The target is a 2Fe-2S ferredoxin-type domain-containing protein from Bacillales: MGLVQNQNKLEIQPIKGKLLLDAALQQGQDLKFKCRKGTCGVCTVKIEEGASHLHPPNDKEKKKLKMALNQGYRLACQSMIQ

The starting binder is a nanobody: QVQLQESGGGLVQAGDSLRLSCAASGRTSSIGGMGWFRQAPGKEREFVAASRYFPLSADSVKGRFTISRNNAKNTVYLQMNSLKPEDTAVYYCVAEYEDSEYFIWEGGDADYWGQGTQVTVSS

The site includes target residues K64, L65, M67, A68, N70 and Q71 in helices, T44 and Y73 in strands, and T39, C40, G41, V42 and K66 in loops. The nanobody meets it mainly through its CDR2 and CDR3 loops. Both chains are numbered sequentially, so antibody numbering schemes do not apply. All structures and binding effects here are computed, not measured.

The E106Y variant, in CDR3, is built from the starting design and is predicted to be a far weaker binder. Binder E106 lies against target K64 and K66 and forms a salt bridge with K64. With tyrosine, the complex cannot be modelled reliably. A rigid ring may suit these lysines less well than a flexible polar side chain.

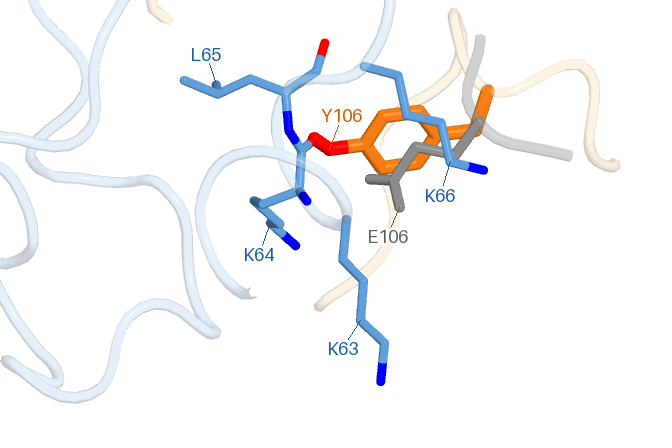
E106Y beside target K63, K64 and K66, with the old side chain gray, the new one orange and target residues blue. Throughout, dashed lines are the polar contacts of just the one model drawn; only those that persist from model to model count as bonds in the text.

If F103H is made in CDR3, the starting design is expected to remain much the better binder. Binder F103 rests on target G41 and K64, whereas the histidine variant finds no dependable pose. Glycine and the hydrocarbon stem of lysine plausibly favor a nonpolar ring over a smaller, polar one.

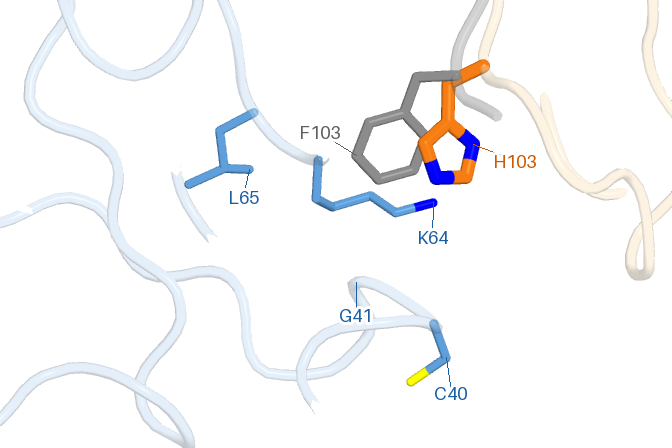
F103H near target C40, G41, K64 and L65.

One would expect the L56M variant, in CDR2, to bind more weakly than the starting design. Binder L56 nestles against target M67, A68 and Q71. Methionine is also hydrophobic, yet its placement is uncertain, so hydrophobicity alone seems insufficient here.

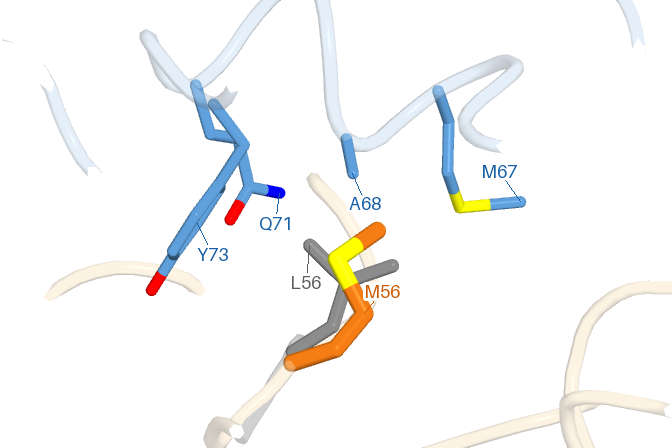
L56M near target M67, A68, Q71 and Y73.

A variant combining F54Y, S57N and E106L is predicted to bind far more weakly than the starting design. In CDR2, binder F54 sits against target T44, A68 and Y73, and S57 makes a backbone hydrogen bond to Q71. Leucine at 106 also removes the charge that pairs with target K64. No trustworthy pose emerges, and the loss cannot be assigned to any one substitution.

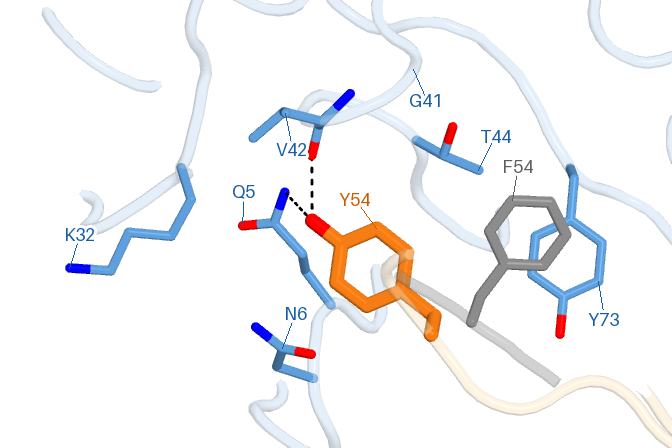
F54Y with target residues including G41, V42, T44 and Y73.

With L56F, the starting design is expected to stay the better binder. The ring replaces leucine's fit against target M67, A68 and Q71, and leaves no clear binding arrangement. As with methionine, the contacts do not reveal what goes amiss.

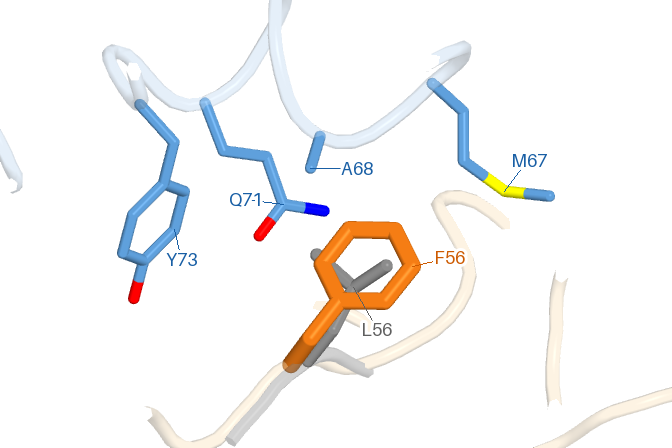
L56F near target M67, A68, Q71 and Y73.

One would expect the E106Q variant to bind about as tightly as the starting design, which is retained. Glutamine gives up the salt bridge but still lies along target K64 and K66. It hydrogen-bonds to K64 and the backbone of K63, and its own backbone bonds to K66. These neutral interactions appear to compensate, suggesting that the charge is dispensable.

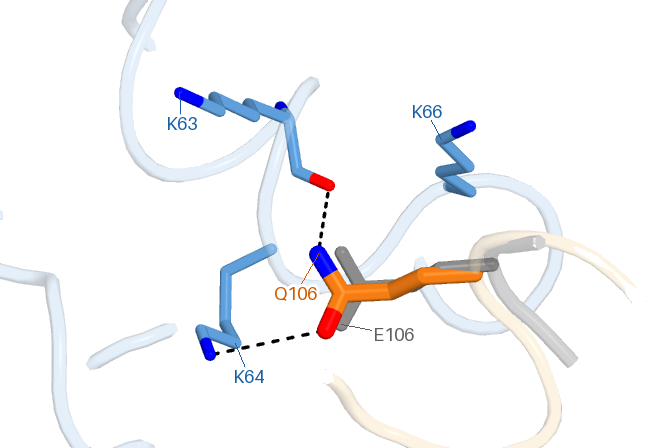
E106Q beside target K63, K64 and K66.

The G107E variant, in CDR3, is predicted to be a stronger binder than the starting design and becomes the best design so far. Neither glycine nor glutamate keeps a lasting contact with the target. Elsewhere, binder L56 gains packing on target Y73 and binder W105 on K66, while E106 loses its packing and salt bridge with K64. The benefit may be indirect, since replacing a flexible glycine can change how a loop sits.

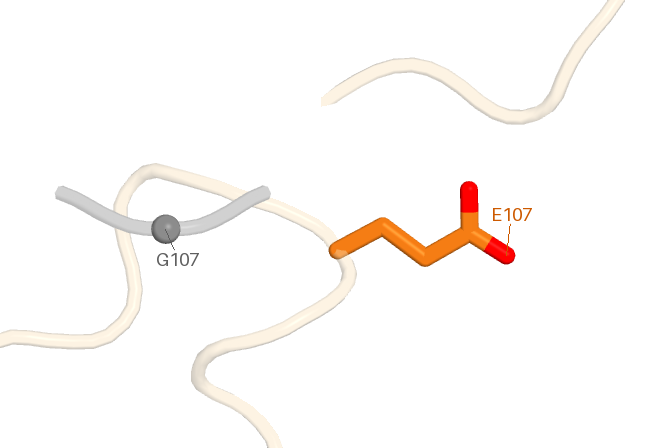
G107E, with the old binder laid onto the new pose and no target residue close enough to draw.

If S57Y is added, the best design so far is expected to remain by far the better binder. Serine's hydrogen bond to target Q71 uses the binder's backbone, which tyrosine could also supply. The variant nevertheless has no reliable pose, and the contacts offer no explanation.

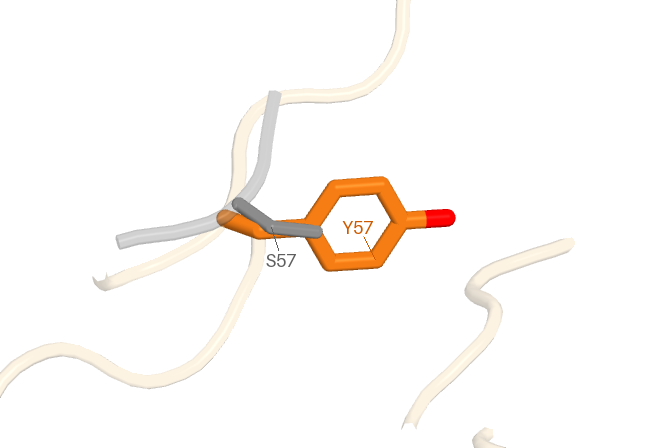
S57Y, with no target residue close enough to draw.

One would expect a variant carrying D59S, Y102H and F103W to bind far more weakly than the best design so far. Binder D59, in CDR2, hydrogen-bonds to target Q71. In CDR3, Y102 only grazes target K63, K64 and K66, while F103 leans on K64. Shortening the first side chain or reshaping either ring could be responsible, but the uncertain model cannot separate them.

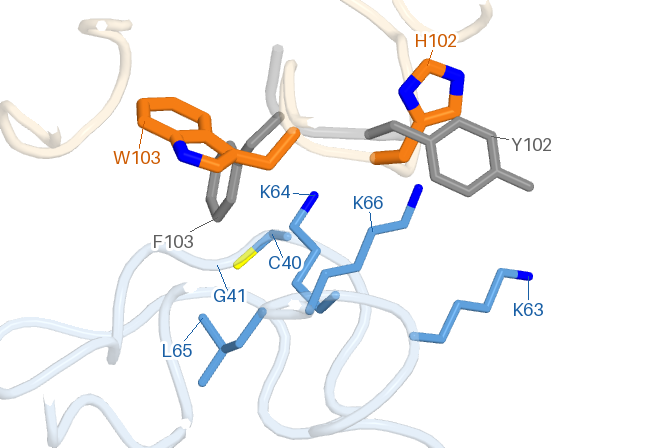
F103W and Y102H near target G41, K63, K64 and K66.

The W105D variant, in CDR3, is predicted to be a far weaker binder than the best design so far. Binder W105 hydrogen-bonds to the backbone of target L65 and covers K66 and M67. With aspartate, no convincing pose is found. It offers neither the broad surface nor a side-chain hydrogen-bond donor, and nearby lysines apparently do not make its charge a fair exchange.

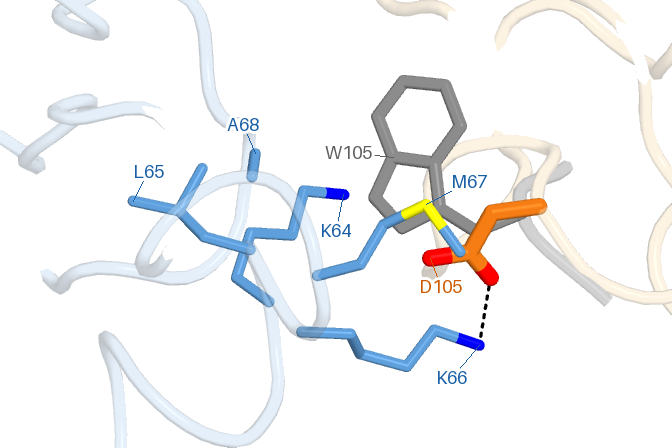
W105D beside target K64, L65, K66, M67 and A68.

If Y53H, F54I and Y102I are made together, the best design so far is expected to bind much better than the result. Binder Y53, in CDR2, covers target G41 and V42, F54 now touches L65 as well as T44, A68 and Y73, and Y102 skims the lysines. The variant cannot be placed with confidence. Shrinking neighboring CDR2 side chains may cost packing, though no substitution is isolated.

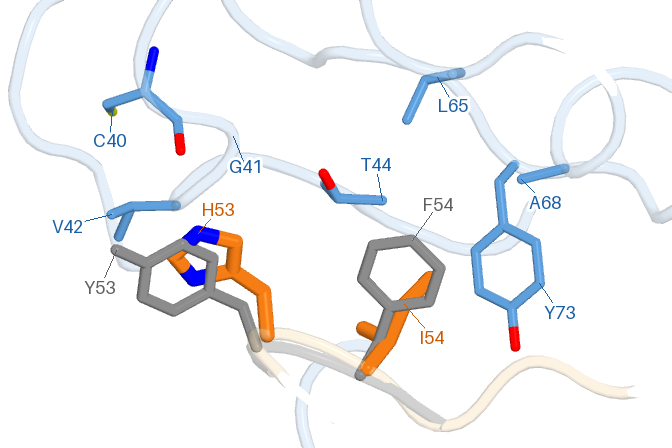
F54I and Y53H near target G41, V42, T44 and Y73, with the variant laid onto the earlier design's pose.

One would expect the F54Y, P55D and F103R variant to bind far more weakly than the best design so far. Binder F54 fills the patch around target L65 and A68, P55 in CDR2 makes a backbone hydrogen bond to Y73, and F103 rests on K64. The new pose is unresolved. An added hydroxyl, the loss of proline's rigidity, or a positive charge beside a lysine could each contribute.

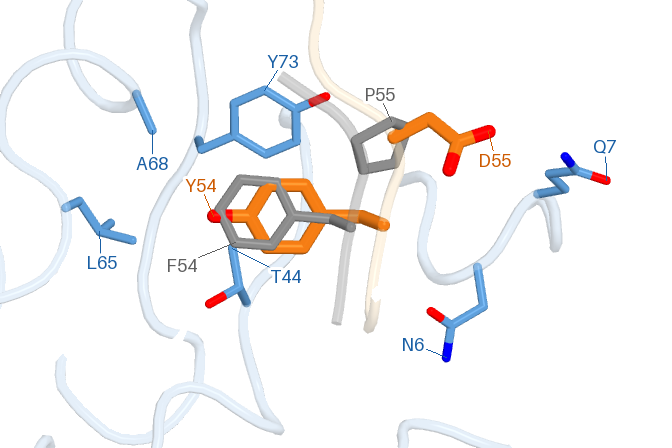
F54Y and P55D near target T44, L65, A68 and Y73.

The F54M variant is predicted to be a far weaker binder than the best design so far. Phenylalanine's contacts with target T44, L65, A68 and Y73 give way to an indeterminate pose. This single substitution does implicate position 54: methionine stays nonpolar, so the shape and rigidity of the ring probably matter.

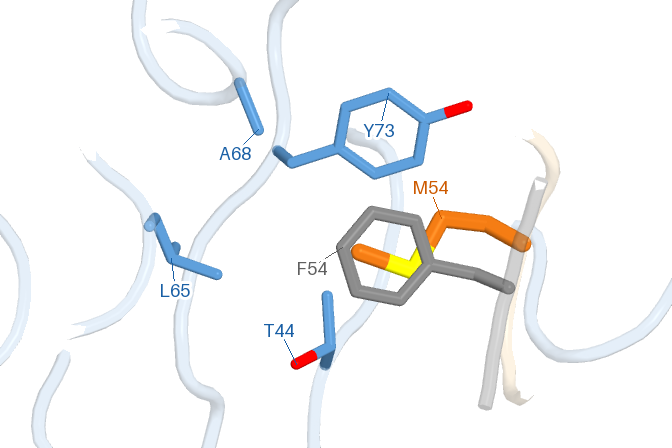
F54M among target T44, L65, A68 and Y73.

If Y102K goes ahead, the best design so far is expected to be outperformed, and this variant takes its place. Tyrosine brushes target K63, K64 and K66, while lysine brushes only K64. Binder W105 meanwhile trades its hydrogen bond to the target L65 backbone for packing on that residue. These small shifts do not explain the gain, which charge alone would not suggest beside a run of lysines.

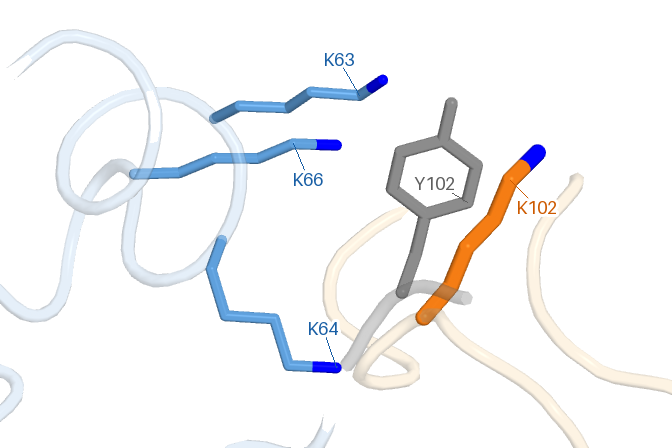
Y102K beside target K63, K64 and K66.

One would expect a variant with L56W, S57Y and W105Y to bind far more tightly than the best design so far, and all three substitutions are carried forward. Binder W105 packs along target L65 to A68. Y105 instead covers K64 to M67 and hydrogen-bonds to the backbone of K64 and L65. Binder W56 keeps leucine's contact with target M67 but not those with A68 and Q71, and Y57 preserves the backbone bond to Q71. Binder F103 gains target L65, while D59 loses its bond to Q71.

The bonds from Y105 are an appealing explanation, but no substitution can take the credit alone. S57Y by itself was predicted to be very damaging, so its effect seems to depend on the surrounding sequence.

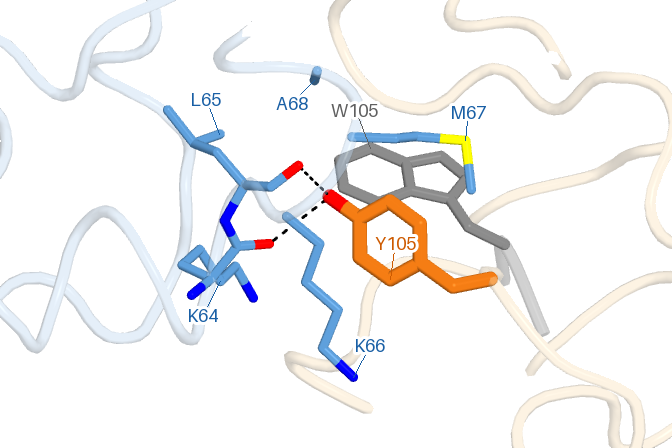
W105Y beside target K64, L65, K66, M67 and A68.

The Y105G variant is predicted to be a far weaker binder than the best design so far. Tyrosine's packing along target K64 to M67 and its hydrogen bonds to the target backbone dwindle to a faint touch on M67. This suggests that the side chain is an anchor, although glycine may also loosen the loop.

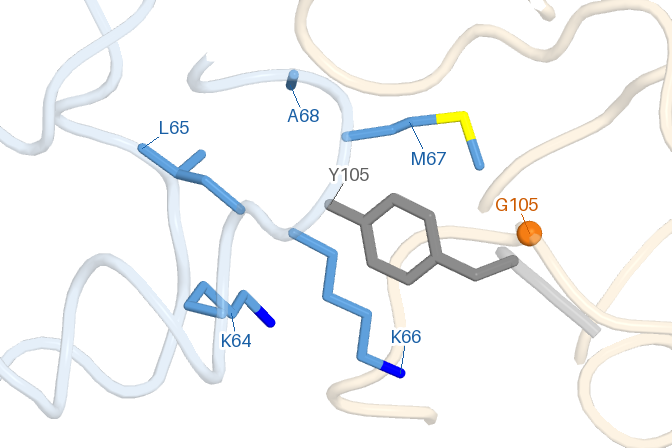
Y105G beside target K64, L65, K66, M67 and A68.

If Y53A, F54L and Y105T are combined, the best design so far is expected to remain much the better binder. The substitutions remove the rings lying on target G41 and V42, on the patch around Y73, and along K64 to M67. No credible pose remains. The smaller side chains probably cover too little surface, though their separate shares are unknown.

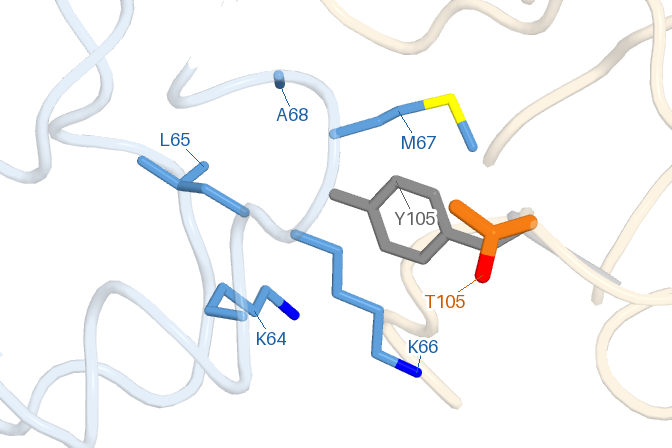
Y105T near target K64 to A68, with the variant laid onto the earlier design's pose.

One would expect the Y57R, F103L and Y105F variant to bind far more weakly than the best design so far. Binder R57 loses the backbone bond to target Q71, and the framework residue K62 loses its packing there. Binder L103 keeps target K64 but not G41 or L65. F105 holds no stable contact, despite differing from tyrosine only by a hydroxyl. That fits a role for the hydroxyl, but the accompanying substitutions prevent a firm conclusion.

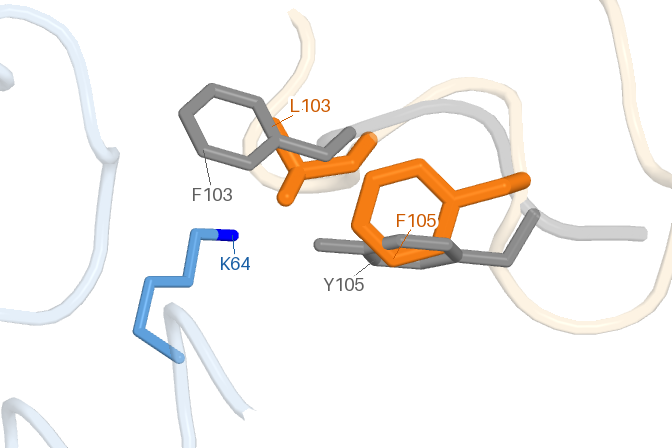
Y105F and F103L near target K64, with the old binder laid onto the new pose.

The best design overall carries L56W, S57Y, Y102K, W105Y and G107E. It has a confidently modelled interface and is predicted to bind far better than the starting nanobody.

Its sequence is: QVQLQESGGGLVQAGDSLRLSCAASGRTSSIGGMGWFRQAPGKEREFVAASRYFPWYADSVKGRFTISRNNAKNTVYLQMNSLKPEDTAVYYCVAEYEDSEKFIYEEGDADYWGQGTQVTVSS

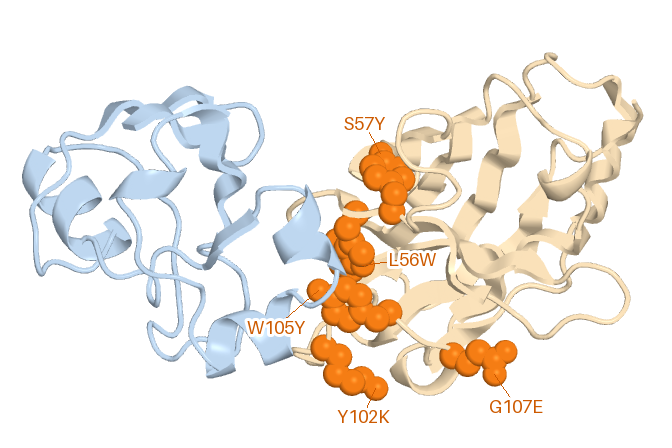
The whole final complex, with the target pale blue, the binder pale orange and side chains that differ from the start as orange spheres.

For this target, the predictions favor aromatic side chains spread across the site. Binder F54 belongs against target T44, L65, A68 and Y73, and F103 against G41, K64 and L65. Position 105 wants a large ring that can also donate a hydrogen bond, with tyrosine in the best design reaching the target backbone at K64 and L65. Binder Y53 covers target G41 and V42, though it is never changed alone, and W56 joins framework F47 on target M67. Backbone hydrogen bonds complete the fit, from binder P55 to target Y73, Y57 to Q71, and E101 to K64, with E101 also resting on T39 and C40.

The predictions also favor lysine at binder position 102 and glutamate at 107, despite little or no direct contact, and accept glutamate or glutamine at 106. They argue against methionine at 54, methionine or phenylalanine at 56, histidine at 103, aspartate or glycine at 105, and tyrosine at 106. W56, Y57 and Y105 are best kept as a set, since their predicted advantage is seen only together.